An aspartate on a helix of the CRISPR-associated endoribonuclease Cas2 from Chloroflexota lay at the centre of the site engaged by a 91-residue minibinder. All structures and outcomes described here were computed, and none was measured in an experiment.

The target sequence, possibly one domain of the protein: MNRVIVTYDITDDKARKKISDCCLDYGLDRHQFSVFSGLLKPIHLRALAKALEPLTETGQVLIIQIAADDWEKRIEIGARP

The starting binder: MMDAVLRRLADRRVEAAIAEFRRQGYRGEALREAWQEEKGFVYASIREDYYRYFREEMPSAGYTEEQLIDYSSGRLSAYAQERAQQLFAED

The predicted pose of the binder on its target:
Amino acid sequence: MNRVIVTYDITDDKARKKISDCCLDYGLDRHQFSVFSGLLKPIHLRALAKALEPLTETGQVLIIQIAADDWEKRIEIGARP
Amino acid sequence: MMDAVLRRLADRRVEAAIAEFRRQGYRGEALREAWQEEKGFVYASIREDYYRYFREEMPSAGYTEEQLIDYSSGRLSAYAQERAQQLFAED
């Protein structure tokens, strides 16, 4: 089980909506407007990456796997949404 | 037809997962935390059941894979989360 962050910068509105819906459908939670995080097994992380690939024509998606200790050290600054 | 099937399959998988956590003794915040760690796997099972249903049990409905994906996008998680919240409210 890996903790992952998905962040994206996609200009096409329809593709951007599909990316956010896909992240939600994989059980990730929205952290910021274009940032999702959650726990995924490796097989589901690979499936998510494959599902997002065709949606990247107008930008990029970055997926980062994070060790639990490093995730717990995160600093959140500012108001919550 | 896609809506009713998706809702039924989401309800079934969510109910089973939460019932199993309760049988293991999870309650309250511990139950919610266990659910948060497991929901990605549960959602994957809902997707598999949904596609399998239209491929194997009701192929006569004639939906293409693209139609099934387009309909479930965003709705799968919404229906699953709705059911989970209802079940959490029972405690």

That aspartate, Asp25, was surrounded by binder residues Tyr43 and Arg47 of helix 2, Gly74 of a loop and Ser77 of helix 4. Elsewhere on helix 2, Lys39 formed a salt bridge with target Asp29, while Glu37, Phe41 and Ala44 met a target patch comprising Leu39, Lys41 and His44. Each trial made one change to the current lead, the best design so far.

## Trial 1: Asp70 to Glu

Binder Asp70, in helix 3, had no steady contact with the target. Lengthening it to Glu was predicted to leave complex formation about as favorable as before. The extra methylene let the carboxylate form a salt bridge with target Lys18, but an exposed ion pair may barely repay the cost of shedding water. The change was not kept.

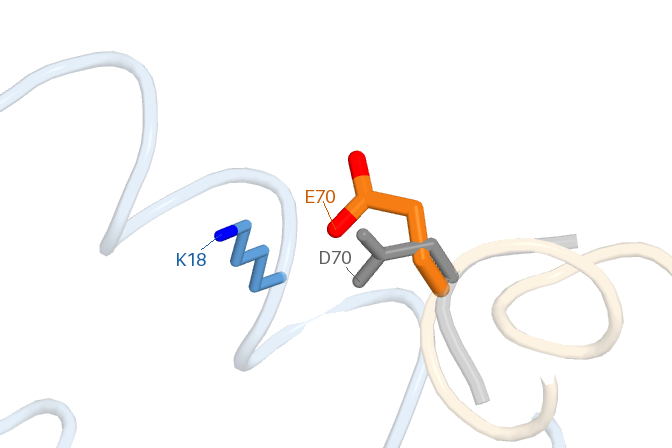
Asp70 to Glu near target Lys18, with the old side chain in gray, the new one in orange and the target in blue. These views use one predicted model apiece and draw its polar contacts as dashes; the text follows the consensus of the predictions, so the two can differ.

## Trial 2: Tyr43 to Asn

The binder's Tyr43 rested against target Asp25 and Gly27. Relative to the current lead, the Asn variant was predicted to bind far worse. It could not be placed reliably on the target. Glycine leaves its backbone open to a flat ring, and a small amide presumably could not cover that surface.

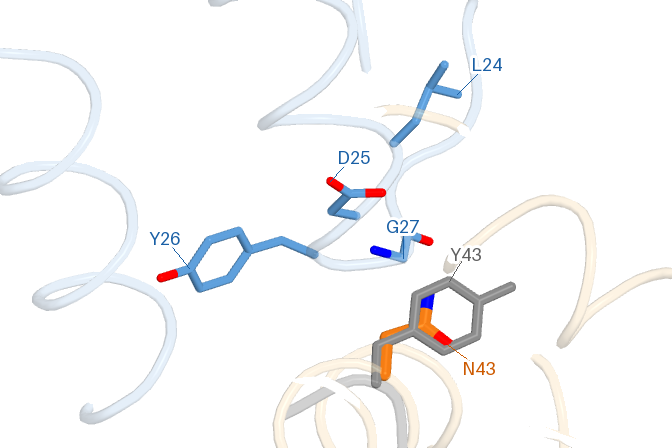
Tyr43 to Asn, with target Leu24, Asp25, Tyr26 and Gly27.

## Trial 3: Ser77 to Thr

Ser77 of the binder touched target Leu24 and Asp25, hydrogen bonding to the aspartate through both backbone and side chain. Had the binder taken on Thr here, the predicted result would have been a large loss of binding. No dependable bound arrangement emerged. Since threonine retains a hydroxyl, its added methyl group may have crowded the site or turned that hydroxyl away.

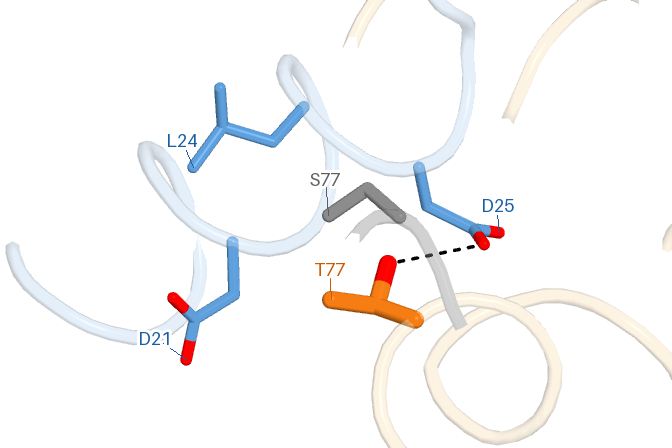
Ser77 to Thr, with target Asp21, Leu24 and Asp25.

## Trial 4: Ala44 to Lys

Binder Ala44 lay against target His44. When it was changed to Lys, contact with the target was expected to weaken sharply. The geometry of the complex became uncertain, perhaps because a long, charged chain did not fit where a methyl group had sat.

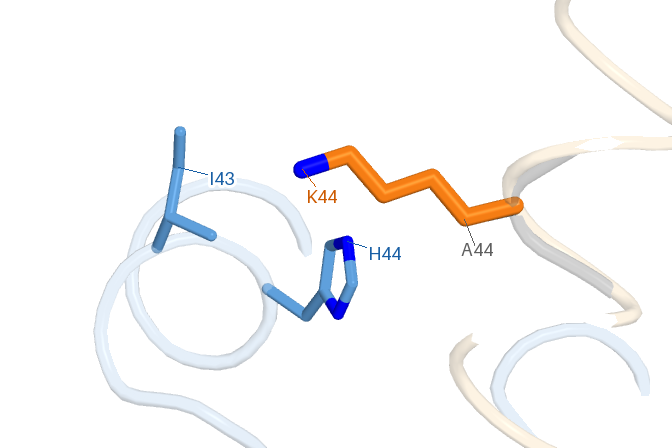
Ala44 to Lys, laid onto the earlier design's pose beside target Ile43 and His44.

## Trial 5: Arg47 to Ser

The binder's Arg47 hydrogen bonded to the backbone of target Asp25 and leaned on Tyr26. As modelled, changing it to Ser disfavored complex formation. Serine made no lasting contact, apparently being too short to span the gap, and binder Phe41 also parted from target His44.

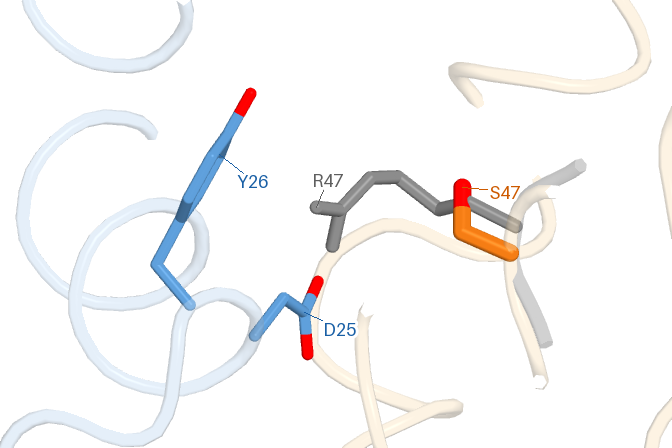
Arg47 to Ser, with target Asp25 and Tyr26.

## Trial 6: Leu76 to Ala

Leu76, in binder helix 4, only grazed target Asp25. Compared with the current lead, still the starting design, the Ala variant was expected to bind much more weakly. No trustworthy model of its complex resulted. So slight a contact hardly explained the loss, suggesting that leucine supported the binder's own structure around Gly74 and Ser77.

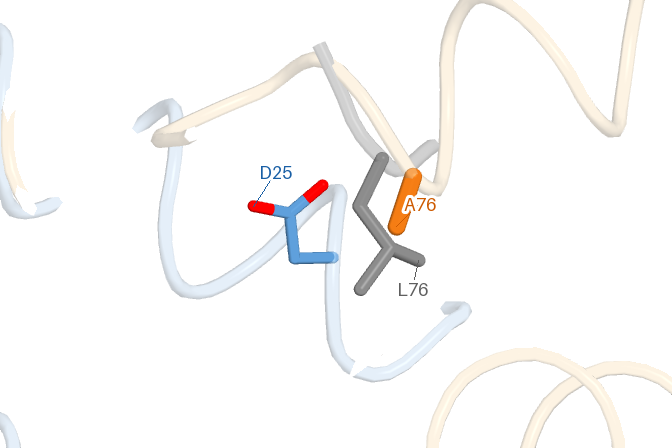
Leu76 to Ala, with target Asp25.

## Trial 7: Phe21 to Leu

Phe21, in binder helix 1, made no consistent contact with the target. With Leu in its place, the computed result was an improvement in binding, and this variant became the current lead. Leucine also stayed clear of the target, and binder Phe41 lost its packing against target His44. The contacts did not explain the gain, which may have come from how the binder's helices settled together.

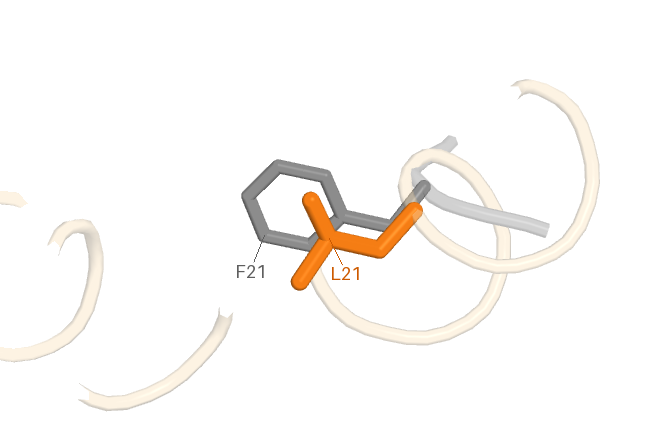
Phe21 to Leu, with no target residue close enough to draw.

## Trial 8: Tyr50 to Phe

Tyr50, in binder helix 2, had no regular partner on the target. When the change to Phe removed its hydroxyl, binding was predicted to weaken, and the variant was set aside. Phe50 found no partner either, although binder Phe41 regained target His44. The contacts left the cause unclear.

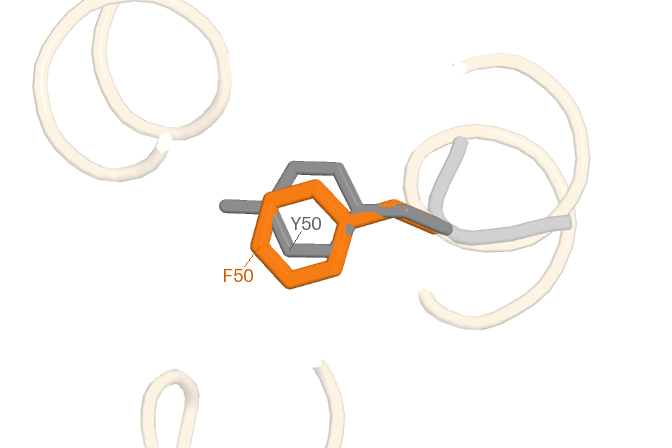
Tyr50 to Phe, with no target residue within drawing range.

## Trial 9: Leu76 to Tyr

Binder Leu76, at the fringe of target Asp25, was next changed to Tyr. This was predicted to make complex formation less favorable. The ring packed against Asp25 and binder Phe41 reached target Met1, but binder Ser77 lost its packing on the aspartate. The larger residue may have gained its contact at its neighbor's expense.

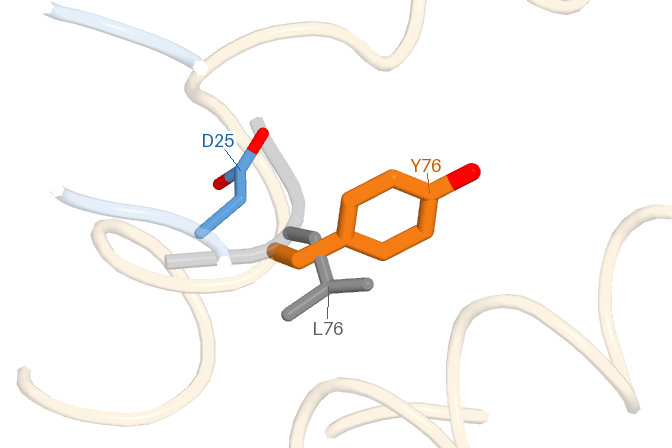
Leu76 to Tyr, with target Asp25.

## Trial 10: Leu76 to Met

The same leucine, with its faint touch on target Asp25, was changed to flexible Met. Relative to the current lead, this variant was predicted to bind worse. Methionine settled against Asp25, and binder Phe41 against target His44. With Ala, Tyr and Met all faring worse, leucine's particular shape seemed to matter more than closer contact with the aspartate, and Leu76 stayed.

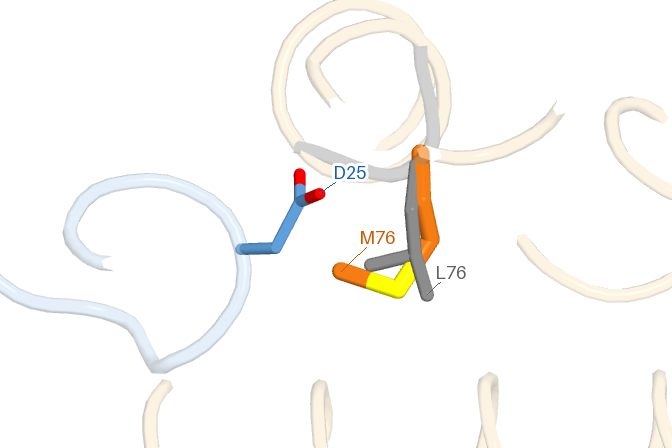
Leu76 to Met, with target Asp25.

## Trial 11: Ser72 to Phe

Ser72, in binder helix 3, just brushed target Asp25. Had the binder adopted Phe here, a loss of binding would have been expected. The ring engaged Asp25 no more than serine had, while binder Phe41 picked up target Met1. The change plausibly put nonpolar bulk near a charged group without finding a surface to cover.

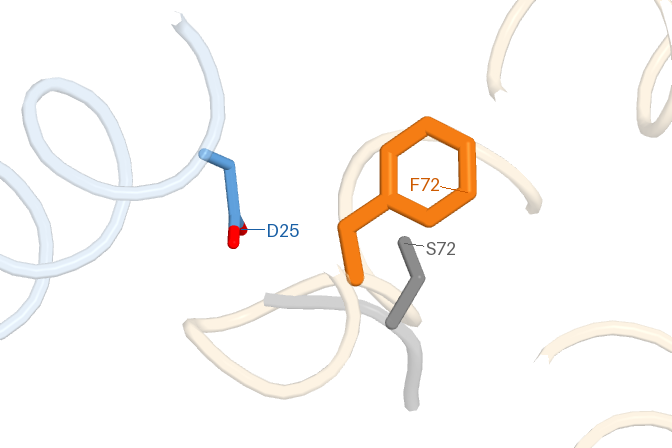
Ser72 to Phe, with target Asp25.

## Trial 12: Gly74 to Arg

The backbone of binder Gly74 hydrogen bonded to target Asp25. With Arg at this loop position, the hold on the target was predicted to weaken greatly. No reliable placement was found, even though arginine's charge complemented the acidic site. Glycine allows backbone angles that other residues resist, and the loop may have needed them to face the aspartate.

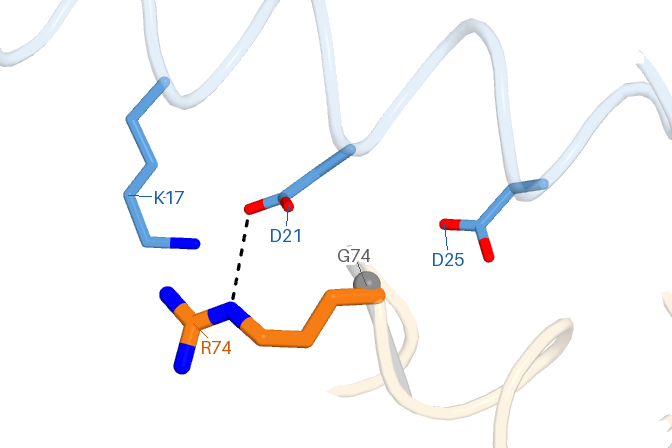
Gly74 to Arg, with target Lys17, Asp21 and Asp25.

## Trial 13: Gly40 to Ser

Gly40, in binder helix 2, made glancing contact with target Tyr26, Gly27 and His44. Changing it to Ser had little computed effect on complex formation, and it was not carried forward. Serine hydrogen bonded to the backbone of target Leu39, binder Lys39 bonded to that of target Gly27, and binder Phe41 met target His44. The cost of burying polar groups may have offset these gains.

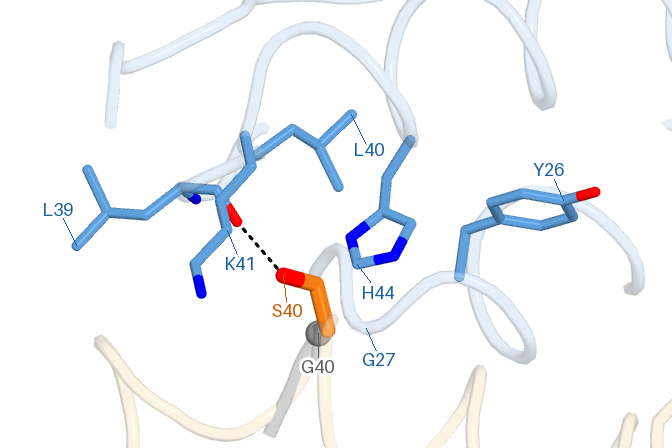
Gly40 to Ser, with target Tyr26, Gly27, Leu39, Leu40, Lys41 and His44.

## Trial 14: Phe41 to Asp

In the current lead, binder Phe41 only skimmed target Lys41 and His44. Against that design, the Asp variant was predicted to bind better, and it became the current lead. Asp41 packed against the lysine, formed a salt bridge with it and hydrogen bonded to His44. Binder Glu37 also met target Met1, and binder Lys39 gained a hydrogen bond to the backbone of target Gly27. A carboxylate appeared to suit this basic, polar patch better than a loosely seated ring.

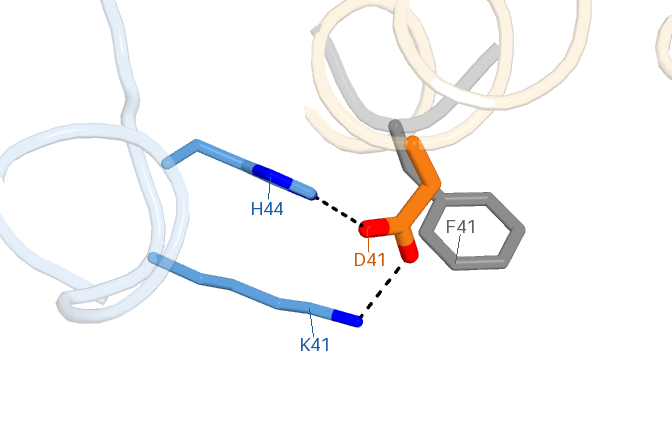
Phe41 to Asp, with target Lys41 and His44.

## Trial 15: Tyr50 to Phe alongside Asp41

Binder Tyr50, still without steady target contact, was again changed to Phe. This time the modelled result was essentially no change in binding, and Tyr was retained. Phe50 again stayed off the target. The difference from trial 8 could have reflected the new background or uncertainty in the predictions.

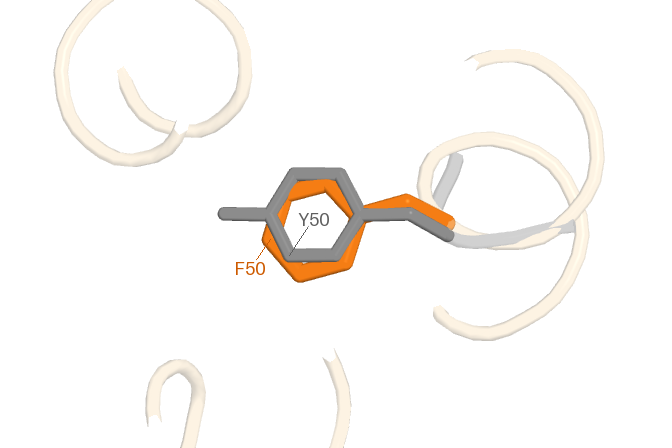
Tyr50 to Phe, with no target residue near enough to show.

## Trial 16: Asp41 to Trp

Binder Asp41 was paired with target Lys41 and His44. When Trp replaced it, association with the target was expected to weaken, so Asp remained. The indole lay against Lys41, but the salt bridge and hydrogen bond were gone, as was the contact of binder Glu37 with target Met1. As with Phe, aromatic surface seemed a poor substitute for complementary charge.

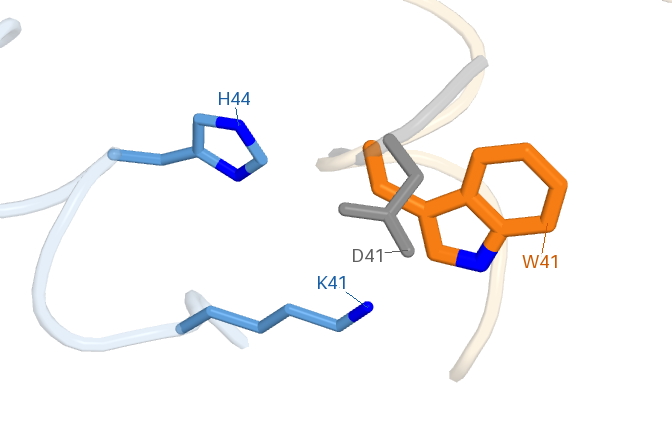
Asp41 to Trp, with target Lys41 and His44.

## Trial 17: Tyr43 to Val

Binder Tyr43, still covering target Asp25 and Gly27, was changed to Val. This was predicted to disfavor complex formation strongly, and no convincing bound structure emerged. Polar Asn and nonpolar Val had both fared badly, which pointed to the reach and flat face of the ring as the useful features.

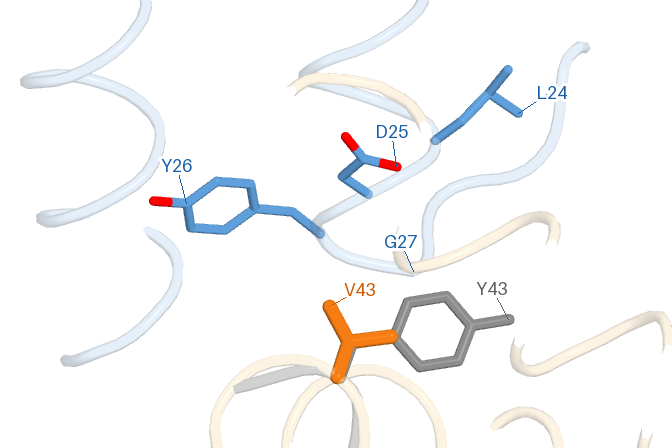
Tyr43 to Val, laid onto the earlier design's pose beside target Leu24, Asp25, Tyr26 and Gly27.

## The resulting design

The best design carried Phe21 to Leu and Phe41 to Asp. It was predicted to bind far better than the start, and its interface was modelled with confidence.

Its sequence: MMDAVLRRLADRRVEAAIAELRRQGYRGEALREAWQEEKGDVYASIREDYYRYFREEMPSAGYTEEQLIDYSSGRLSAYAQERAQQLFAED

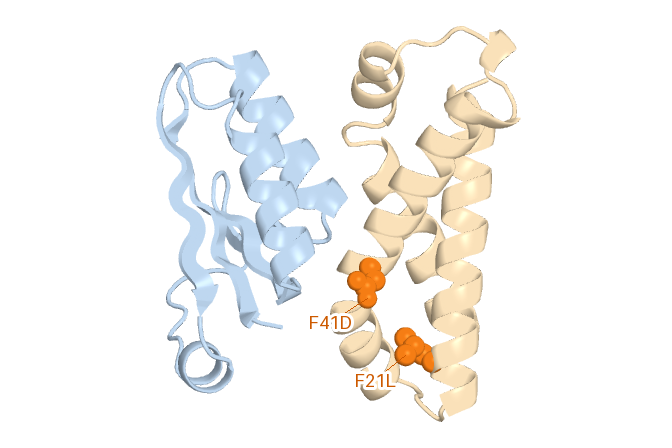
The final complex, with the target in pale blue, the binder in pale orange and the changed side chains, Leu21 and Asp41, as orange spheres.

The predictions favored a binder that enclosed target Asp25 closely, with Gly74 offering its backbone, a small, unbranched Ser77 offering backbone and hydroxyl, the Tyr43 ring extending over target Gly27, and a long Arg47 reaching the aspartate's backbone and target Tyr26. On the flanks, they favored an acidic residue at binder position 41, facing target Lys41 and His44. Binder Lys39 paired with target Asp29 and binder Glu37 touched target Met1, though neither was varied. Leucine was preferred at binder positions 21 and 76, perhaps for internal packing.

The predictions argued against shortening binder residues 43, 47 or 76, adding a branch at 77, placing long basic chains at 44 or 74, and putting aromatic bulk at 41, 72 or 76. Extra contacts alone were no assurance of a gain: the favored design preserved the fit around Asp25 and matched the charge of the neighboring patch.